User: The target is a lysozyme from Sphingomonadales, possibly one domain of it: MTDIRKPIFDAVRAAGKSGLFNDSAKITALDALLDDFGIPKSEPAVTDVTLKILLEIAKHEGIVPEAYKDSVGVWTWGIGVTNASGHQVYPRYKDNPQTLPYTLKVAVWLMRQKYLPPVLAAFEDCNLTENELGAALSFQYNTGGIARATWVKQVVAGQLAEARVSILNWNKPPEILGRRKAERDLFFDGKWAGDGKALVYGVAKPSYHPKGAVNTDITAAAREALKP

The starting nanobody is: QVQLQESGGGLVQAGGSLRLSCAASERLSSLRRVGWFRQAPGREREFLAQISLKTGSTYYAESVKDRTTISRDNAKNTVYLEMNNLNADDTGIYFCAARGPGIGLKGFRWQYWGQGTQVTVSS

Structure prediction before any mutation:
Amino acid sequence: MTDIRKPIFDAVRAAGKSGLFNDSAKITALDALLDDFGIPKSEPAVTDVTLKILLEIAKHEGIVPEAYKDSVGVWTWGIGVTNASGHQVYPRYKDNPQTLPYTLKVAVWLMRQKYLPPVLAAFEDCNLTENELGAALSFQYNTGGIARATWVKQVVAGQLAEARVSILNWNKPPEILGRRKAERDLFFDGKWAGDGKALVYGVAKPSYHPKGAVNTDITAAAREALKP
Amino acid sequence: QVQLQESGGGLVQAGGSLRLSCAASERLSSLRRVGWFRQAPGREREFLAQISLKTGSTYYAESVKDRTTISRDNAKNTVYLEMNNLNADDTGIYFCAARGPGIGLKGFRWQYWGQGTQVTVSS
């Protein structure tokens, strides 16, 4: 971890009166001023799914705890899990709804196994904050395109103003643009869309299409899903 | 702190080539990326190329990608920019920049800059 504030404290110590920082109140006051200026102390890199990241993705995706057919007839469950994901959802969850904690636990598994590695690779040796990882993972979960995305290459090249615009080029179908803007705002501005709630669907029969979404507080289930 | 020094600039004929060097005061392994930029008088600084010092991955600005190569020599702590088929629009001050380990958006910004080397393309 890098102590970003050390050079600032060193400069104030050198310019200030002797023993200035022997008084812990002076340390607290300068830290508070630096907090107000938006100067971070030291932030750890985040390389795994956190509670905030899970809540963000679930907010954008919604949750179907019972197996359903997607628009092309593929059996799907949870947050976009299919048998091709490496977890049997059909026939296991047909007419067999699961609990939210279990459903989210499998979603976390899929995020870690399939979607997270390409995100980490696309940013190479540049470490991400929690909000940046959350936005990038949400983008990858929706698009699968992190490895080829121009906005990512621009971020890595330090072209941040250009990248902010380019992420919005991933706008098909048109209905996704709201999500893309939320991912832009999360990555570049730290603005989380997640509020601990997500749409939880039932399944219509005999069509097996999703129905009857209920906006549900999933925070406790998500916290349980992240336990080892 | 890391010091960067460009060399290899000067007068070049149109249609010719240039090879710029960026010597670092520390081992390249202590850095994460090196990039090249240029600036014509009265214009904004323009990104040209970068190389990851961990992986060797390169990225080029679209306007120059077909005639530009960035490379490194770890033994000499030096990164090179080669550009072919020069024209008058390539005249300007060329800068190398580097960044070390970092987290978040601050880690994507270029932290260390050379003083620049003038390249002038004559007809």

How does it sit?

Expert: All structures and binding outcomes here are computed predictions, not measurements. Numbering is sequential along each chain.

In CDR3, Leu105 and Phe108 cover a hydrophobic target patch including Val155, Leu160, Phe187 and Phe188, while Gly104 pairs backbones with target Asn127. Binder Phe47, Gln50 and Tyr59 gather around target Ala157, and binder Arg99 and Trp110 hydrogen-bond to the backbone there.

User: Will Arg33Tyr + Ile103Thr let the binder engage the target more strongly?

Expert: Yes, far more strongly in the prediction, making this the incumbent. In CDR1, Arg33 only rests against target Val156. Tyr33 keeps that contact, lies along target Glu124 to Cys126, and hydrogen-bonds to Glu124 and the Asp125 backbone. Thr103 retains target Ala45 and Asn127 but releases Pro44.

Binder Arg32 and Lys54 gain salt bridges to target Asp125 and Gly102 bonds to its backbone, while Thr55 loses its bond to target Glu124. Tyrosine plausibly anchors this acidic loop, but neither mutation is tested alone.

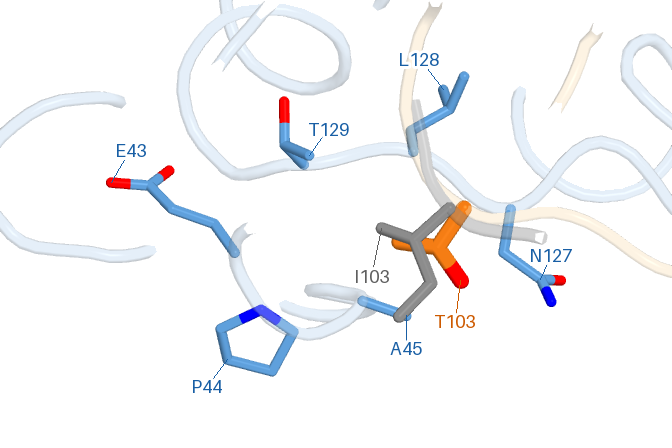
Ile103Thr, with the old side chain gray, the new one orange, and target residues including Pro44, Ala45 and Asn127 blue. In every panel, a dashed line is a polar contact in that particular model; only those that persist from model to model count as bonds in the text.

User: Characterise the effect of Arg99Gln + Leu105Ala on binding to the target.

Expert: Unfavourable: predicted binding suffers greatly, and the incumbent stays. No reliable pose emerges. Glutamine may fall short of the target Val156 backbone that Arg99 reaches, and alanine would cover little of Leu105's hydrophobic patch. Either could be responsible.

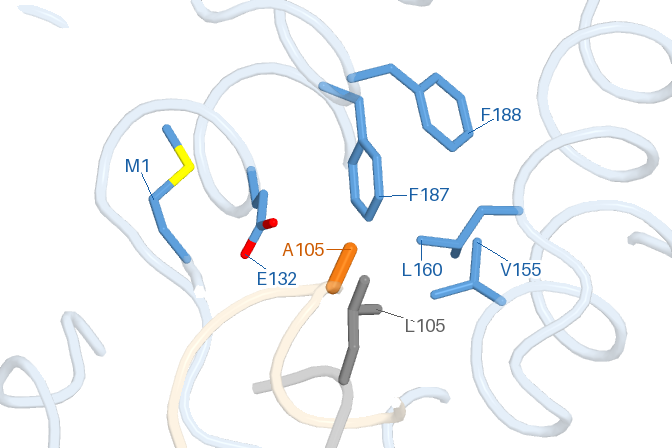
Leu105Ala beside target Glu132, Leu160, Phe187 and Phe188.

User: Characterise the binding outcome of Pro101Tyr.

Expert: Severely impaired binding is predicted. Pro101 only grazes target Asp125, and the variant cannot be placed with confidence, so contacts explain little. Proline's rigid ring may help shape CDR3.

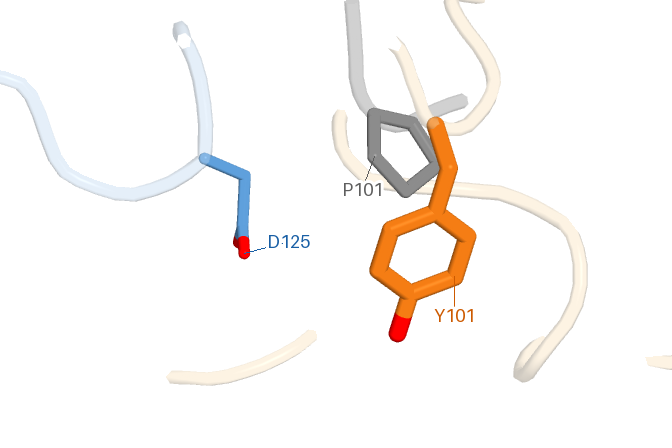
Pro101Tyr laid onto the incumbent's pose, near target Asp125.

User: Does Gln50Val + Lys106Phe disrupt the binder's association with the target?

Expert: Yes, modelled association is weakened. Val50 meets target Ala157 as glutamine does, while position 106 moves from target Met1 to Asp3, an unpromising partner for a nonpolar ring. Binder Ser52 and Thr55 gain hydrogen bonds to target Glu124, but Tyr33 and Gly102 lose theirs to the target Asp125 backbone. That looks like a poor trade, though it cannot be assigned to either mutation.

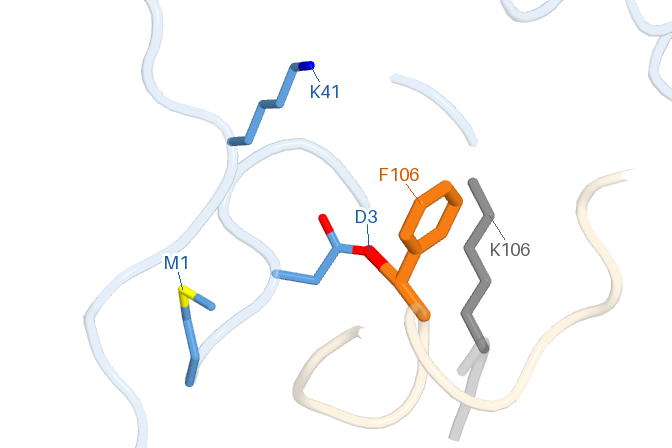
Lys106Phe with target Met1, Asp3 and Lys41.

User: What happens to binding in the Trp110Met variant?

Expert: It is predicted to go up, and this becomes the incumbent. Trp110 hydrogen-bonds to the backbone of target Ala157, whereas Met110 makes no lasting target contact. Meanwhile, binder Gln50 gains a bond to the backbone of target Val156. The smaller, flexible side chain may let its surroundings settle, so any benefit appears indirect.

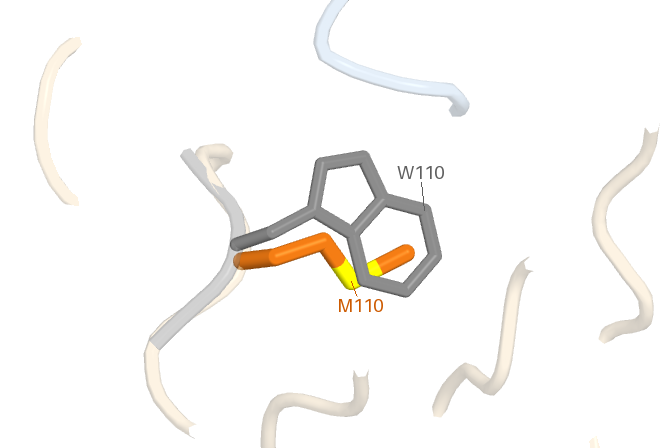
Trp110Met, with the old binder laid onto the new pose and no target residue close enough to draw.

User: Will Arg99Ile let the binder engage the target more strongly?

Expert: No, much weaker engagement is expected, with no dependable pose. Arg99 donates a hydrogen bond to the backbone of target Val156. Isoleucine's short, nonpolar side chain cannot, which probably contributes.

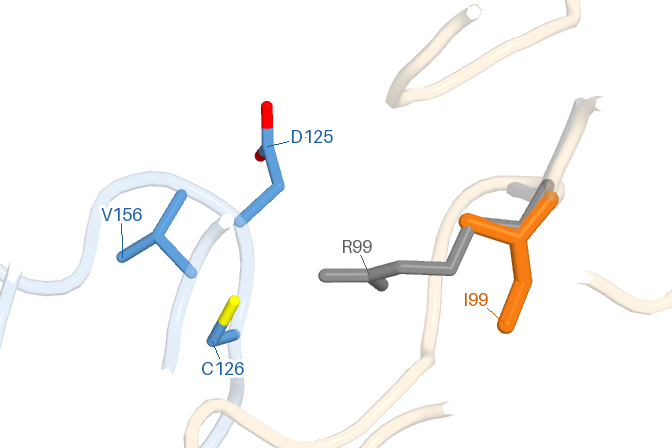
Arg99Ile laid onto the incumbent's pose, near target Asp125, Cys126 and Val156.

User: Characterise the effect of Tyr59Arg on binding.

Expert: Unfavourable: computed binding suffers badly. In CDR2, Tyr59 lies against Lys153, Gln154 and Ala157 on a target helix. The variant's placement is uncertain, but losing a flat ring and bringing positive charge near that lysine could both hurt.

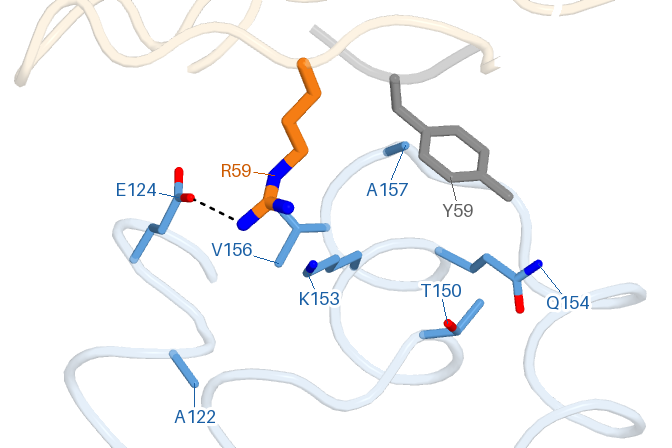
Tyr59Arg beside target Lys153, Gln154 and Ala157.

User: Characterise the binding outcome of Leu105Arg.

Expert: Predicted binding is greatly impaired. Leu105 nestles against target Leu160, Phe187 and Phe188, with its backbone bonded to target Glu132. Arg105 leaves all of these and merely brushes target Asn127. The binder shifts, and its Tyr33 loses hold of target Asp125. A charged side chain seems poorly suited to the hydrophobic patch.

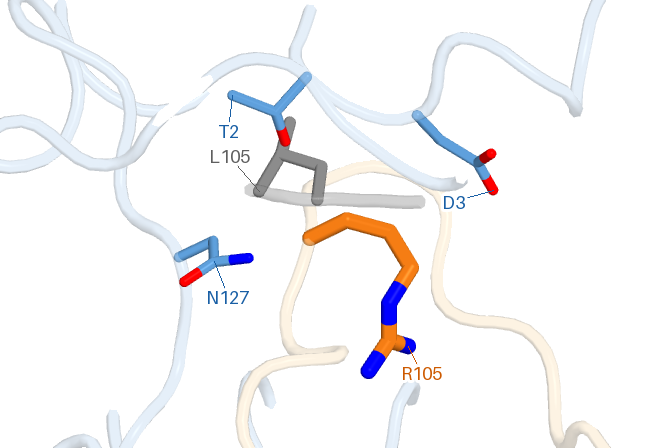
Leu105Arg, with the old binder laid onto the new pose, near target Thr2, Asp3 and Asn127.

User: Does Tyr33Gly disrupt the association?

Expert: Yes, predicted association is severely disrupted, and no convincing pose remains. Glycine removes the ring that lies on target Asp125 and Val156, along with the hydroxyl available to target Glu124 and the neighbouring backbone. This single mutation suggests that the incumbent depends heavily on Tyr33.

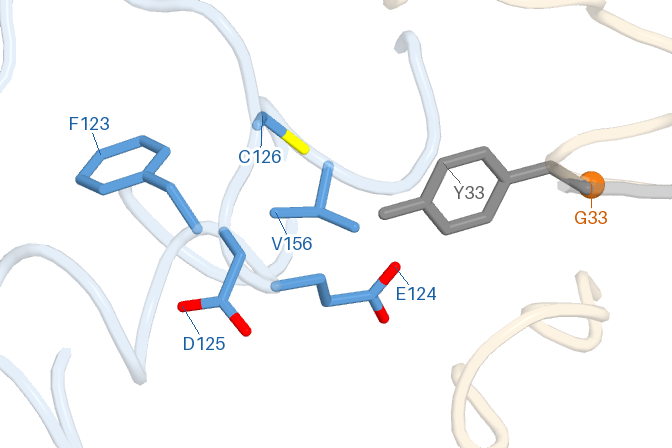
Tyr33Gly with target Glu124, Asp125, Cys126 and Val156.

User: What happens to binding in the Gly102Ala variant?

Expert: It is expected to drop sharply. Gly102 forms backbone hydrogen bonds with target Asp125 and Asn127, and alanine keeps only the latter. Binder Phe108 also loses touch with target Asn127. Even a methyl group may crowd this turn or alter its backbone angles.

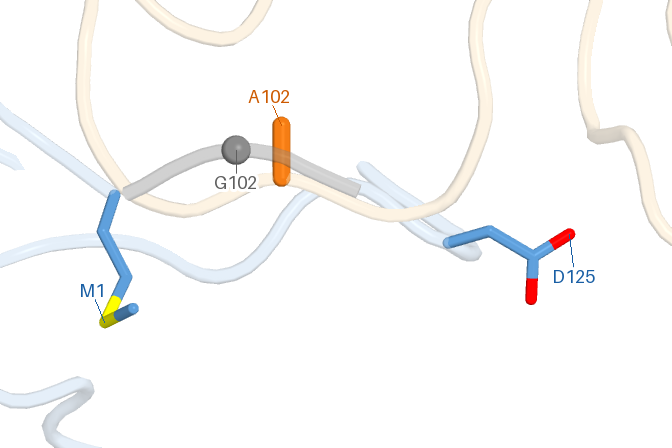
Gly102Ala near target Met1 and Asp125.

User: Will Arg32Tyr let the binder engage the target more strongly?

Expert: No, far less strongly, as modelled. Arg32 forms a salt bridge with target Asp125, while neutral Tyr32 only skims target Glu124. Binder Tyr33 and Gly102 also lose their bonds to that aspartate, although Phe108 gains contact with target Val156. The charge pair probably steadies the surrounding network.

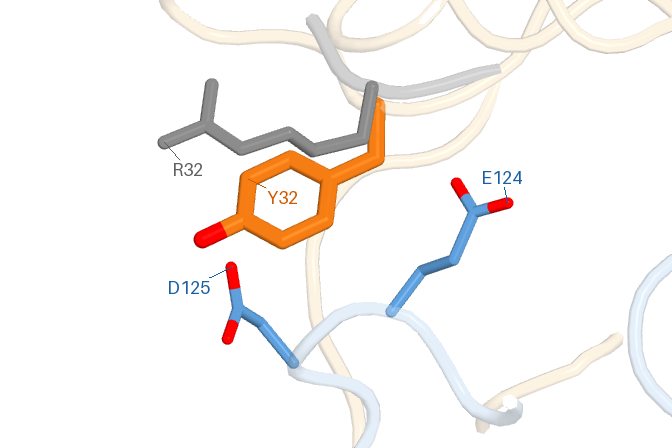
Arg32Tyr, with the old binder laid onto the new pose, beside target Glu124 and Asp125.

User: Characterise the effect of Gly104Leu + Gly107Asn on binding.

Expert: Unfavourable: predicted binding suffers heavily. Gly104's backbone bond to target Asn127 gives way to leucine contacts with target Thr2, Asp3, Ser42 and Asn127. Position 107, previously without a steady partner, reaches target Lys6. The binder moves, separating Tyr33 from target Asp125 and rearranging Gly102's bond to target Asn127. Added contact apparently cannot replace backbone pairing, though the two mutations' shares are unknown.

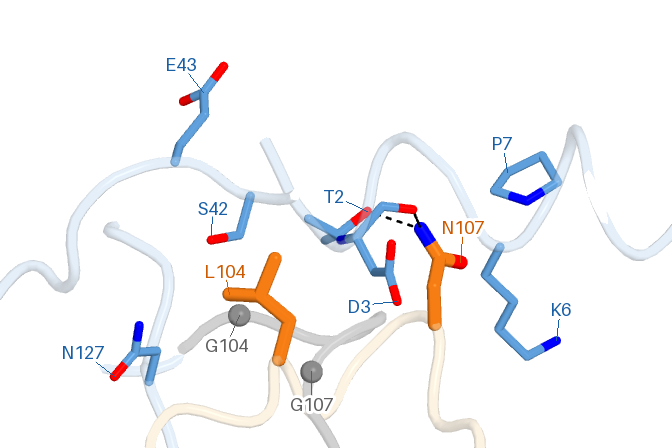
Gly104Leu + Gly107Asn, with the old binder laid onto the new pose, near target Thr2, Asp3, Lys6, Ser42 and Asn127.

User: Characterise the binding outcome of Arg99Tyr.

Expert: Computed binding is strongly impaired, and the pose is unresolved. Tyrosine can donate a hydrogen bond, but its rigid ring may not aim one at the target Val156 backbone as arginine does. Like glutamine and isoleucine, it also lacks arginine's charge.

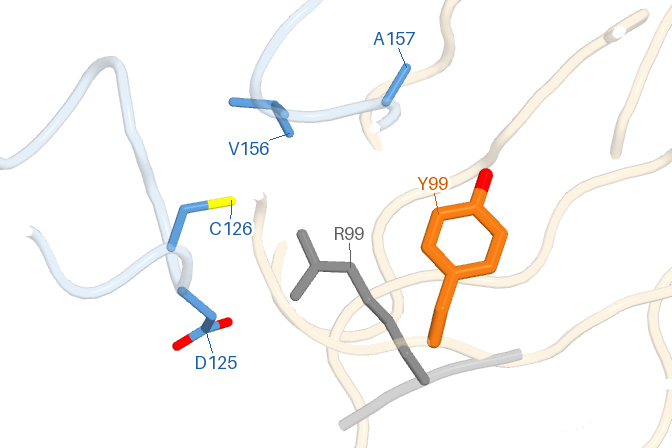
Arg99Tyr laid onto the incumbent's pose, near target Asp125, Val156 and Ala157.

User: Does Tyr33Phe + Tyr59Met disrupt the association?

Expert: Yes, severely, according to the prediction. Phe33 touches target Glu124, Cys126 and Val156 but makes none of tyrosine's hydrogen bonds, and binder Gly102 loses its bond to target Asp125. Met59 keeps target Lys153 and Ala157 but not Gln154. The missing hydroxyl at 33 is a plausible cause, but so is reduced packing at 59.

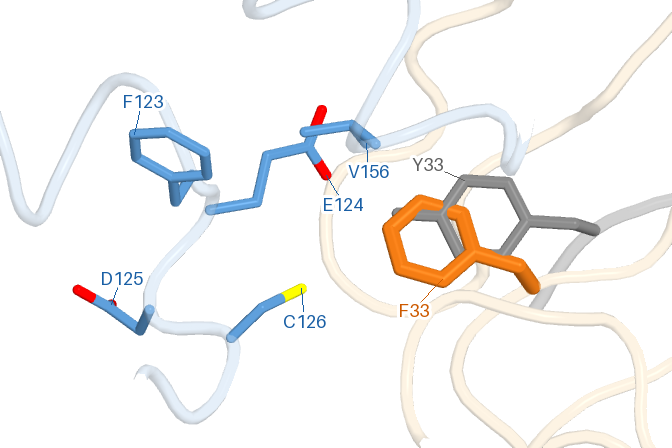
Tyr33Phe with target Glu124, Asp125, Cys126 and Val156.

User: What happens to binding in the Tyr59Lys variant?

Expert: Predicted binding falls steeply, leaving no trustworthy pose. As with arginine, a flexible cation replaces the ring lying against target Lys153, Gln154 and Ala157. Both results suggest that this helix prefers a broad, uncharged partner.

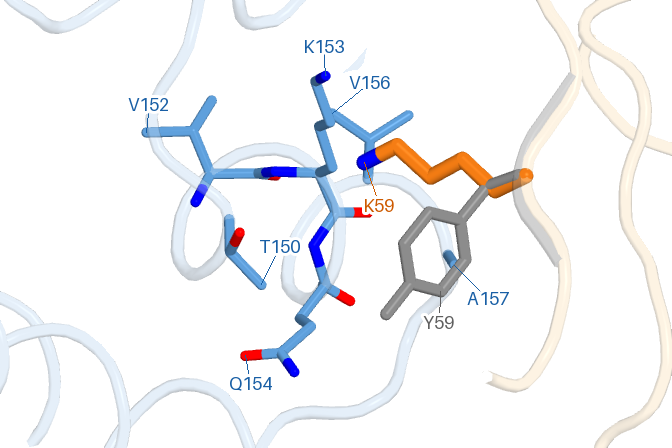
Tyr59Lys laid onto the incumbent's pose, beside target Lys153, Gln154 and Ala157.

User: Will Lys106Pro let the binder engage the target more strongly?

Expert: No, far weaker engagement is predicted. Lys106 hardly reaches target Thr2 and the variant has no clear placement, so contacts do not explain this. Proline may distort the backbone beside binder Leu105.

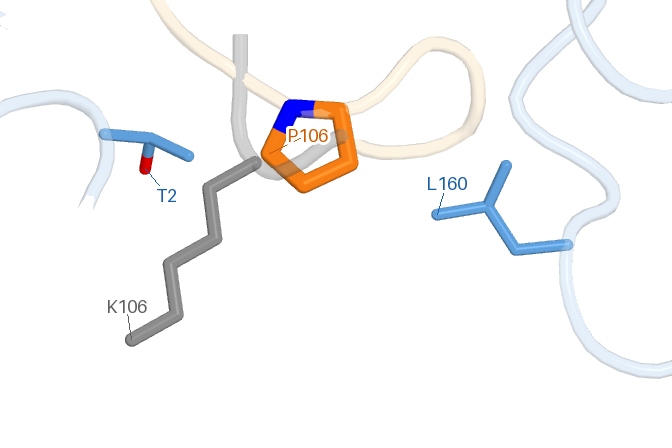
Lys106Pro laid onto the incumbent's pose, near target Thr2 and Leu160.

User: Characterise the effect of Lys106His + Gln111His on binding.

Expert: Unfavourable: modelled binding suffers greatly, with no well-defined pose. Lys106 has only glancing contact with target Thr2, and Gln111 has no stable target partner. An effect on CDR3 shape is possible, but the cause remains unclear.

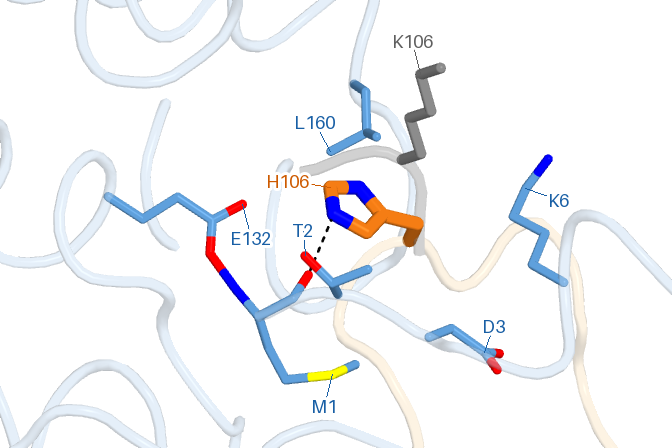
Lys106His near target Thr2, Asp3, Glu132 and Leu160.

User: Which design comes out best overall?

Expert: The one carrying Arg33Tyr + Ile103Thr + Trp110Met, predicted to bind far better than the start through a confidently modelled interface: QVQLQESGGGLVQAGGSLRLSCAASERLSSLRYVGWFRQAPGREREFLAQISLKTGSTYYAESVKDRTTISRDNAKNTVYLEMNNLNADDTGIYFCAARGPGTGLKGFRMQYWGQGTQVTVSS

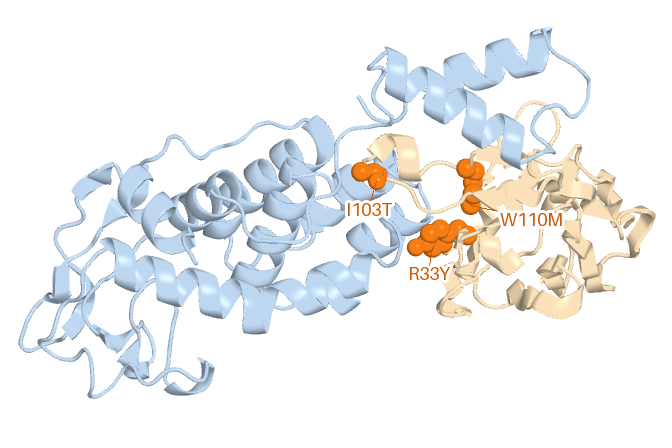
The final complex, with the target pale blue, the binder pale orange, and Tyr33, Thr103 and Met110 as orange spheres.

User: What does this target want from a binder?

Expert: At the target's acidic Glu124 and Asp125, the predictions favour a hydrogen-bonding ring, Tyr33, supported by positive Arg32 and Lys54. Binder glycines 102 and 104 pair with the same loop's backbone. The target's hydrophobic patch suits nonpolar Leu105 and Phe108, while its helix around Val156 suits aromatic Tyr59 and long, hydrogen-bonding Arg99. The roles of Lys54 and Phe108 rest on contacts alone. Methionine is preferred to tryptophan at binder position 110, whereas Thr103's own contribution is unknown.

The predictions disfavour positive charge at binder positions 59 and 105, replacing Arg32, Tyr33 or Arg99, and enlarging the CDR3 glycines. They also argue for keeping binder Pro101 and Lys106: little contact with the target does not make a position free to change.